# Binding a strand edge of Archease

How does a small protein grip a surface that is largely polar and already well served by water? This site on bacterial Archease presents the edge of a β-sheet, where histidines, arginines and lysines lie among a few nonpolar side chains. A binder has to cover the nonpolar parts while replacing the hydrogen bonds that buried polar groups give up.

Target sequence: MKRNYEIINHTADLGLRVFGETREELFANAAAAMFAQITDLEQIRPHLHRSLEVEAPDREELLVRFLSELLYLFTSGALLPGKFKIKRMDDRYLEAEVWGEKFSASLPQLKTEIKAVTYHNLKIDHDETGWKAEVIFDV

Starting minibinder, 64 residues: GVTEDQLIEVLDELQKYVDAYYGLEDGIWYILIMRNGEKIYLYKTPSIDDAYNKILELIEKYKQ

Co-folded model of the target and the binder:
């Protein structure tokens, strides 16, 4: 695959199709794709670190909860995430590292406001070419 | 006291030599150094001034 994500055309919401060679990369790429819609990700300097753990009953809910926790870190003002790594995971649990910046007046212009991560049409597939997910966001 | 922007300034200097980061959780500051994807150093303190001074100390250590 040439890209880590692509935008899916939707009339009222934002949809992203995300790719990864591994499940860990899929989740990290989904996080990066979500924040790339919020800000210019390449301008975020990796100063501030946070770790997080997420549990869920299956991999689809795990992805929603993971992205929702990251969105909460951003909306609560804890940090502006820019880099993501899944430390370890299975279909029901993950541990991740997140790097970014504290909020300041000099941060890059915010692009799209994402209000929530949704379960709408949520789909995670795995085949010979790798992992793929489609996620729809409430904007 | 030291501001978070001042802490970031000295962290920028340390980052010239080593993969260093800071964090703040539940009122506790920490300085983290990573190497080859692993945490090799972690220092925690409730004082941003202590965190700042620790980064200065680490700069001298890793500058060599």
């Amino acid at each position: 695959m040439k890209r880590n994500y692509e935008i899916i055309n939707h009339t009222a919401d934002l949809g992203l199709r995300v790719f990864g060679e591994t499940r860990e990369e899929l989740f990290a790429n989904a996080a990066a794709a979500m924040f790339a819609q919020i800000t210019d990700l390449e301008q975020i300097r990796p100063h501030l670190h946070r770790s997080l753990e997420v549990e869920a009953p299956d991999r689809e809910e795990l992805l929603v909860r993971f992205l929702s926790e990251l969105l909460y870190l951003f909306t609560s003002g804890a940090l502006l995430p820019g880099k993501f790594k899944i430390k370890r995971m299975d279909d029901r649990y993950l541990e991740a590292e997140v790097w970014g910046e504290k909020f300041s007046a000099s941060l890059p212009q915010l692009k799209t406001e994402i209000k929530a991560v949704t379960y709408h049409n949520l789909k995670i597939d795995h085949d010979e070419t790798g992992w793929k997910a489609e996620v729809i966001f409430d904007v | 006291g030291v501001t978070e922007d001042q802490l970031i300034e000295v962290l920028d200097e340390l980052q010239k030599y080593v993969d260093a980061y800071y964090g703040l959780e539940d009122g506790i500051w920490y300085i983290l150094i990573m190497r080859n994807g692993e945490k090799i150093y972690l220092y925690k303190t409730p004082s941003i001034d202590d965190a700042y001074n620790k980064i200065l100390e680490l700069i001298e250590k890793y500058k060599q």

All structures and binding outcomes here are computed predictions, not measurements.

In the starting model, binder Tyr22 on strand 1 forms backbone hydrogen bonds with target His47 and His49, with the binder's helix 1 and strand 2 alongside. Each round makes one substitution in the baseline, the best design so far.

## Strand 2 and the helices

Should Y30F worry a designer or reassure one? Binder Tyr30, on strand 2, rests against target His49 and hydrogen-bonds to its side chain and backbone.

It should worry one: binding is predicted to worsen greatly, and the variant has no reliable placement on the target. Phenylalanine keeps the ring but lacks the hydroxyl, so those hydrogen bonds probably help anchor the binder.

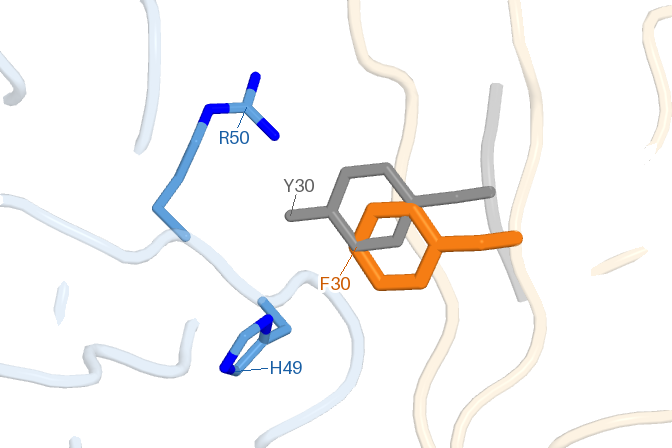
Y30F beside target His49 and Arg50, with the old side chain gray, the new one orange and target residues blue. Throughout, dashed lines are the polar contacts of just the one model drawn; a bond that most other predictions lack is treated as absent in the text.

How would you describe the impact of D12E? Binder Asp12, on helix 1, forms a salt bridge with target Arg45 and a hydrogen bond with target His47.

Positive, according to the prediction, and D12E enters the baseline. Glu12 keeps both interactions and also packs against His47. Its extra methylene seems to add contact while leaving the charge within reach of the arginine.

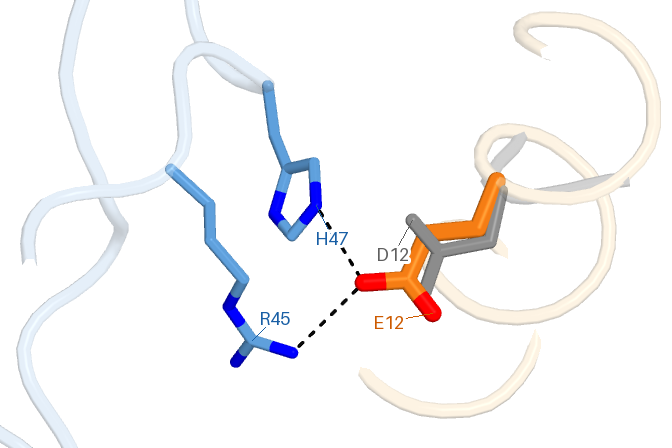
D12E with target Arg45 and His47.

Does K61E make the binder stick better? Binder Lys61, on helix 2, has no lasting contact with the target.

No, predicted binding stays roughly where it was, and Lys61 is kept. The glutamate finds no steady partner either, so the charge reversal is probably too remote to matter.

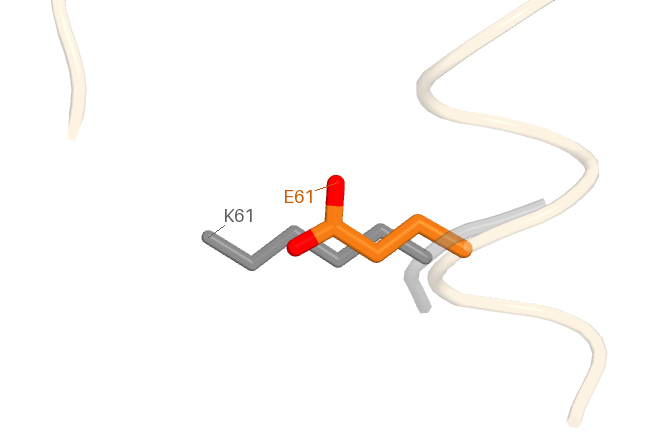
K61E, with no target residue near enough to draw.

## Strand 1

Could E25K boost binding? Binder Glu25, on strand 1, lies against target Arg50 and forms a salt bridge with it.

No, it is expected to reduce binding sharply. No dependable complex emerges. The likely reason is that lysine replaces an attraction with a positive charge facing the arginine.

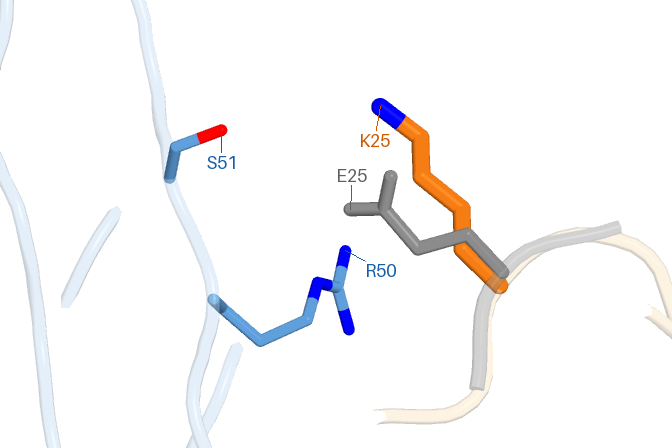
E25K laid onto the baseline pose, with target Arg50 and Ser51.

What happens to affinity when E25G puts glycine in place of that same partner of target Arg50?

Computed affinity falls, and Glu25 stays. Gly25 makes no persistent contact. The loss is smaller than with lysine, which suggests that removing an attraction costs less than adding a repulsion, although glycine may also loosen the strand.

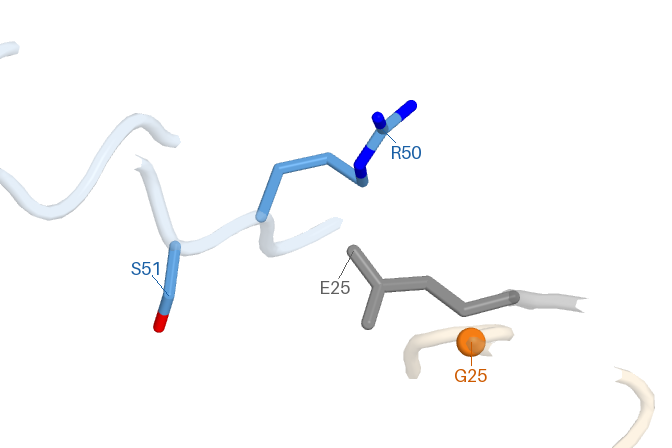
E25G with target Arg50 and Ser51.

Is Y21I cause for concern or for optimism? Binder Tyr21, on strand 1, nestles against target Pro46, His47 and Trp99.

Concern, since binding is predicted to be far worse. The model cannot place this variant with confidence. A short, branched isoleucine probably cannot span the surface that a flat aromatic ring covers.

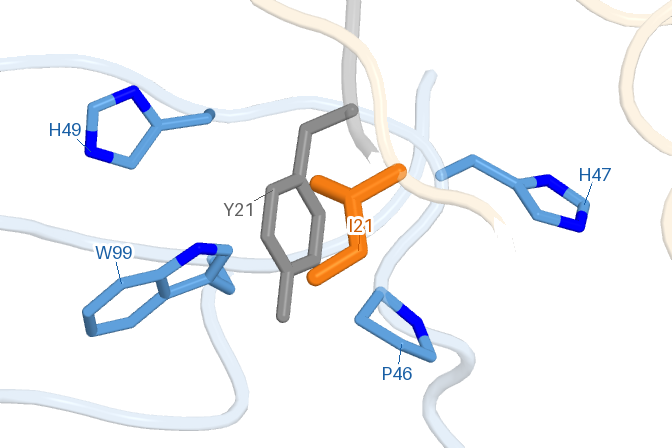
Y21I with target Pro46, His47, His49 and Trp99.

What is the impact of Y22W? Besides pairing with the target backbone, binder Tyr22 lays its side chain against target His47 and Leu48.

Strongly negative in the prediction, with no convincing bound arrangement. Tryptophan has the same backbone groups, so the trouble presumably lies in its larger ring system, which may keep the two strands from meeting.

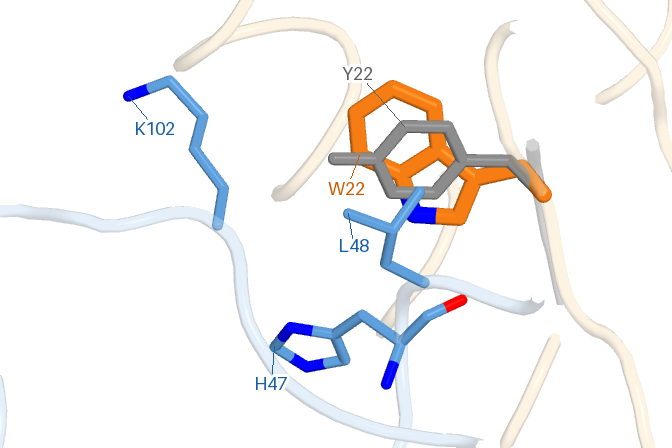
Y22W laid onto the baseline pose, with target His47, Leu48 and Lys102.

## Helix 1 and target His47

Does I8N help the binder hold on? Binder Ile8, on helix 1, presses against target His47 and Lys102.

No, modelled binding becomes much worse, and the binder's position is uncertain. Isoleucine offers a nonpolar surface to the histidine ring and the lysine's carbon chain, a job that a small polar amide probably does poorly.

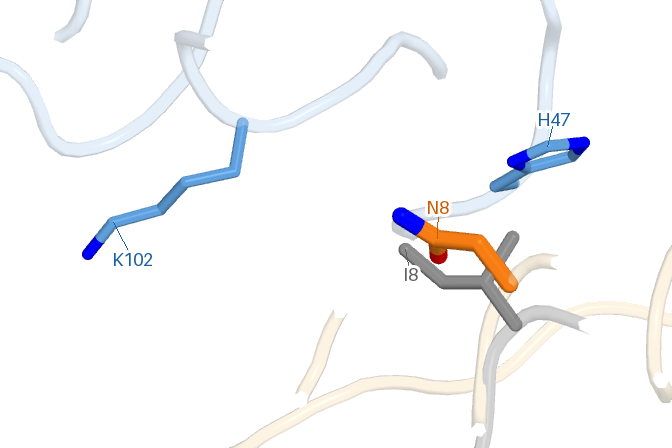
I8N with target His47 and Lys102.

Could E12A strengthen binding? Binder Glu12 pairs its charge with target Arg45, and both touches and hydrogen-bonds to target His47.

No, binding is expected to weaken, so Glu12 remains. Ala12 only grazes His47 and makes neither polar interaction. Taken with aspartate, this suggests that the position benefits from both a carboxylate and sufficient length.

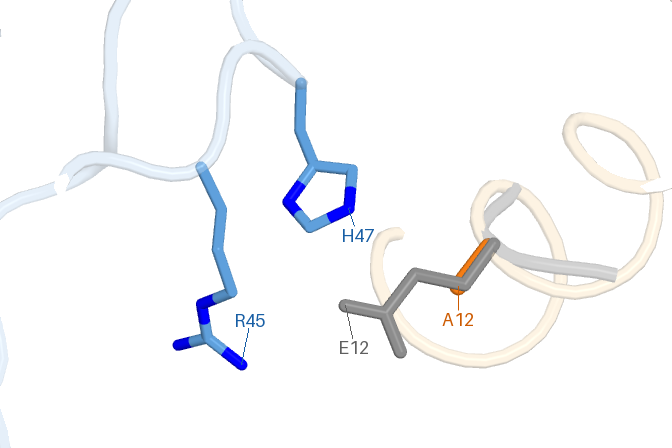
E12A with target Arg45 and His47.

## The side chains along strand 1

How does affinity respond to E25F? Binder Glu25 is still the salt-bridge partner of target Arg50.

Predicted affinity falls steeply, and no trustworthy pose is found. Aromatic rings can stack on arginine, but nothing indicates that here. Lysine, glycine and phenylalanine all lack the negative charge, which plausibly explains their shared direction.

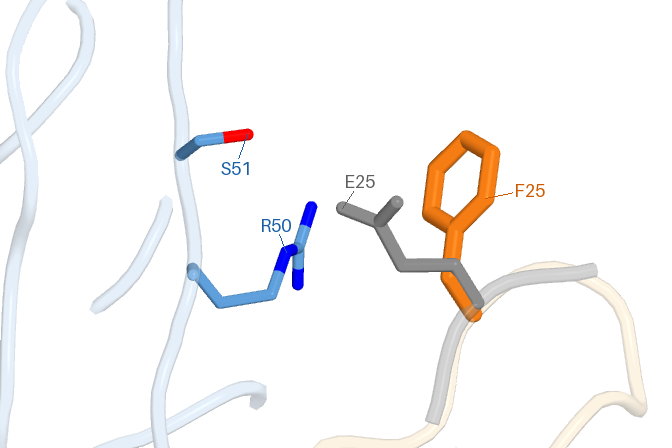
E25F laid onto the baseline pose, with target Arg50 and Ser51.

Should a designer welcome Y21M or be wary of it? The ring of binder Tyr21 covers target Pro46, His47 and Trp99.

Be wary, as binding is predicted to worsen greatly. Met21 reaches His47 and Trp99 but loses Pro46. As with isoleucine, being hydrophobic seems insufficient without the breadth and rigidity of a ring. The baseline still carries only D12E.

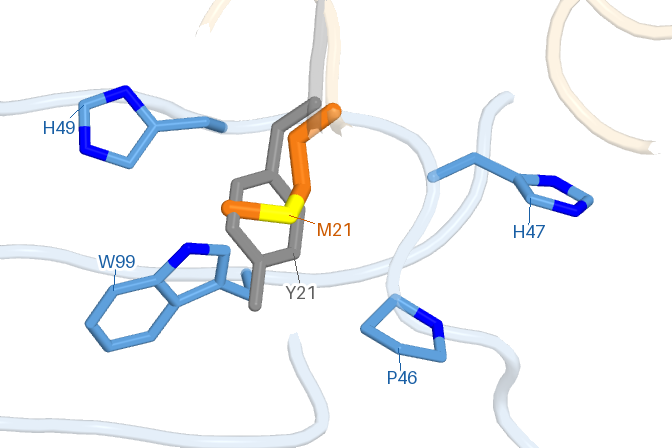
Y21M with target Pro46, His47, His49 and Trp99.

## The sheet face around target Trp99

How would you rate the effect of G37W? Binder Gly37 sits in a loop and just brushes target Lys85.

Positive, by prediction, and G37W is carried forward. Trp37 lies against target Lys83, Lys85 and Trp99. An indole suits both lysine carbon chains and aromatic neighbours, so the added packing probably explains the gain. The salt bridge from binder Glu25 to target Arg50 disappears in this model, yet the design comes out ahead.

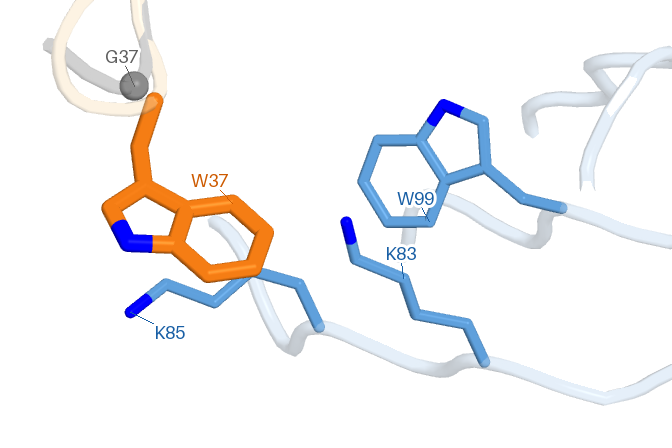
G37W with target Lys83, Lys85 and Trp99.

Does M34Y give the binder a firmer grip? Binder Met34, on strand 2, makes only glancing contact with target Trp99.

Yes, modelled binding improves, and M34Y joins the baseline. Tyr34 packs against target Glu97 and Trp99 and hydrogen-bonds to target His49 and Glu97. A ring tipped with a hydroxyl appears well matched to this mixed aromatic and polar patch.

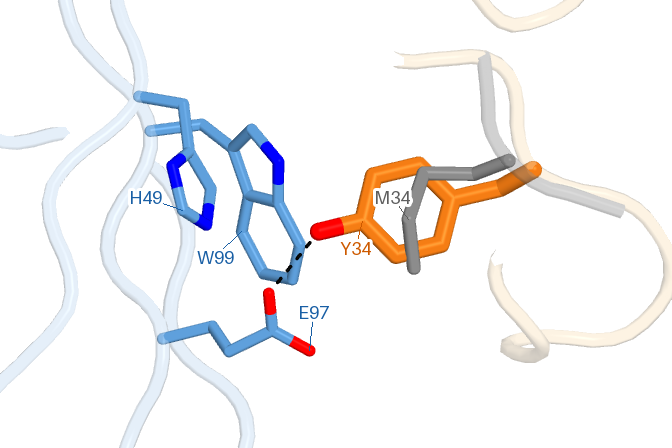
M34Y with target His49, Glu97 and Trp99.

## Around target Pro46 and His47

What happens to affinity when L11H is introduced? Binder Leu11, on helix 1, sits against target His47.

Computed affinity drops sharply, leaving no well-defined complex. Histidine is flatter and more polar than leucine, and it may fit badly or bury nitrogens that have no partners.

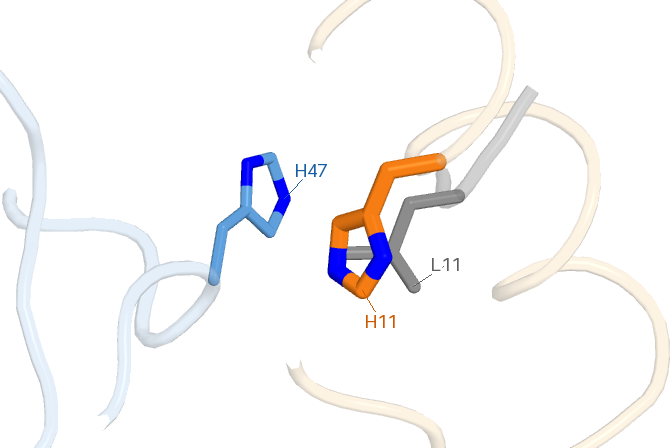
L11H with target His47.

Is Y21H grounds for worry or for hope? In this baseline, binder Tyr21 touches target Pro46, His47 and Trp99 and also hydrogen-bonds to target Lys83.

Worry, because binding is predicted to worsen. His21 still contacts Pro46 and Trp99 and gains a hydrogen bond to the Pro46 backbone, but it loses His47 and Lys83. A smaller ring seems to do only part of tyrosine's job. The setback is milder than with isoleucine or methionine, though those were tried on an earlier baseline.

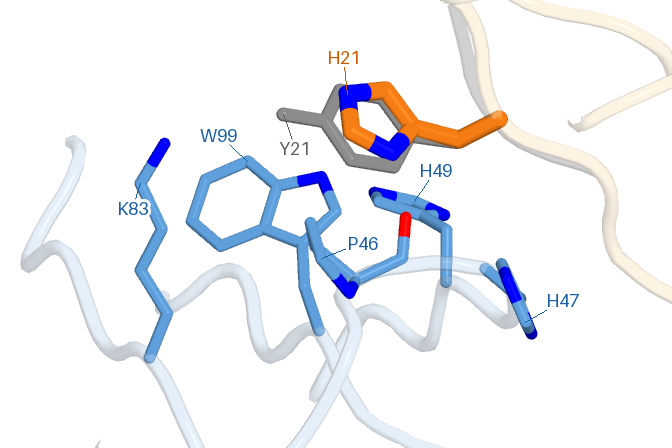
Y21H with target Pro46, His47, His49, Lys83 and Trp99.

How would you describe the effect of L11Y, which replaces the binder leucine resting on target His47?

Very negative, the prediction says, with no credible docking of the binder. Tyrosine may be too bulky here. Since histidine also fares badly, the space probably favors a compact aliphatic side chain over a ring bearing polar atoms.

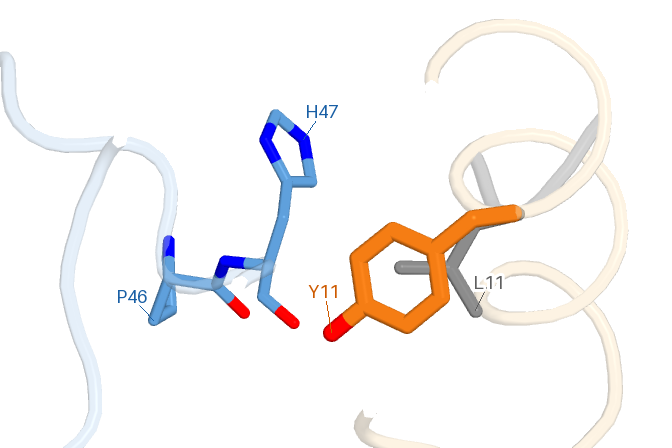
L11Y laid onto the baseline pose, with target Pro46 and His47.

## Contacts with target His49 and His47

Does Y30F improve binding now that Tyr34 and Trp37 are present? Binder Tyr30 still packs against target His49 and hydrogen-bonds to its side chain and backbone.

No, predicted binding is worse, though less drastically than in the first round. Phe30 has no stable target contact, while a salt bridge appears between binder Asp19 and target Lys83. The broader interface may cushion the loss of the hydroxyl without making up for it.

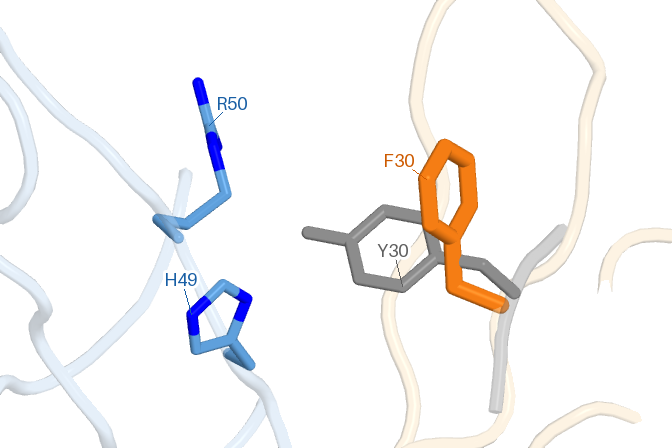
Y30F with target His49 and Arg50.

Could I8N boost binding in the present baseline? Binder Ile8 still lies against target His47 and Lys102.

No, a large reduction is predicted again. Asn8 touches His47 but no longer Lys102, whose salt bridge shifts from binder Asp5 to binder Glu4. That exchange apparently cannot compensate for the lost nonpolar packing.

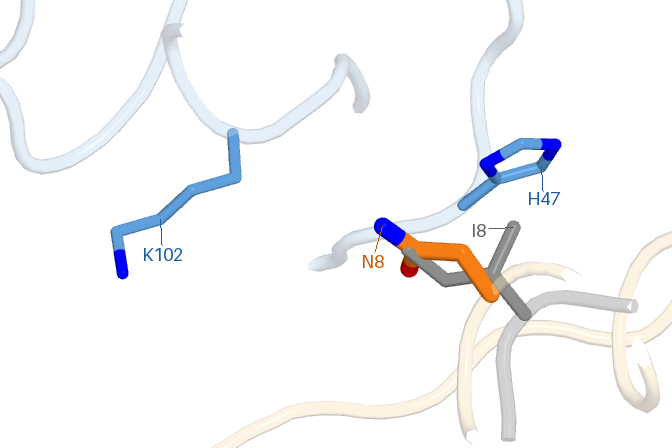
I8N with target His47 and Lys102.

What does L32F do to affinity? Binder Leu32, on strand 2, leans on target His49.

Modelled affinity falls a long way, and Leu32 is retained. Phe32 still contacts His49, but neighbouring binder Tyr30 loses its packing and hydrogen bonds to that residue. The larger ring probably crowds the tyrosine out of position.

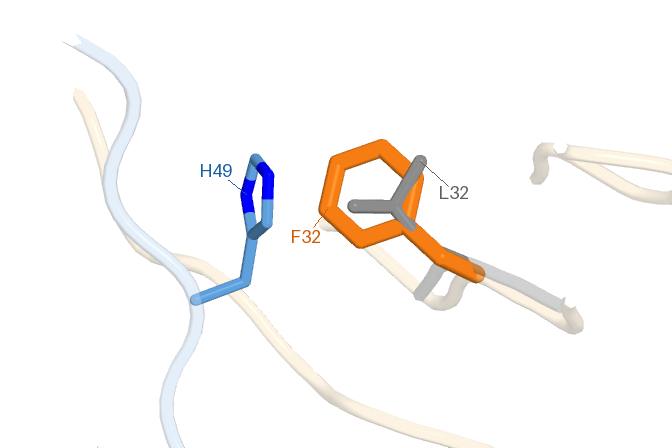
L32F with target His49.

## The whole interface

The best design is D12E/M34Y/G37W. It is predicted to bind far better than the starting design, and its interface is modelled with confidence.

Final sequence: GVTEDQLIEVLEELQKYVDAYYGLEDGIWYILIYRNWEKIYLYKTPSIDDAYNKILELIEKYKQ

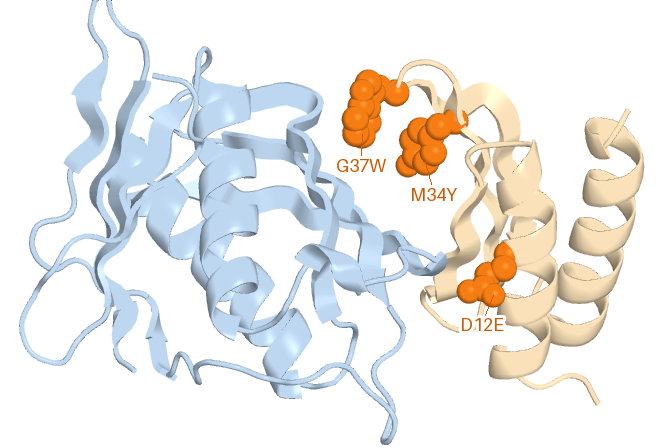
The final complex, with the target pale blue, the binder pale orange and the side chains changed by D12E/M34Y/G37W as orange spheres.

## What this target wants from a binder

The predictions favor a strand that pairs with the target backbone at His47 and His49, flanked by closely fitted side chains. Around target His47, they favor aliphatic residues at binder positions 8 and 11, tyrosines at 21 and 22, and a glutamate at 12 that also reaches target Arg45. At target His49, they favor the hydroxyl of binder Tyr30, with a modestly sized Leu32 beside it.

On the sheet face around target Trp99, large aromatics are favored: binder Tyr34 for packing and hydrogen bonds, and binder Trp37 to cover the nearby lysines. Complementary charges line the rim, where binder Asp5 meets target Lys102 and binder Lys39 meets target Glu97, although no round tests either pair directly. Glutamate is preferred at binder position 25 in the rounds that test it, but its salt bridge is absent from the final model.

The predictions argue against polar replacements at binder positions 8 and 11, extra bulk at 22 and 32, smaller side chains at 12 and 21, and loss of the hydroxyl at 30. Here, a large new ring helps where the old residue scarcely reaches the target, whereas positions that are already packed tolerate little change in shape.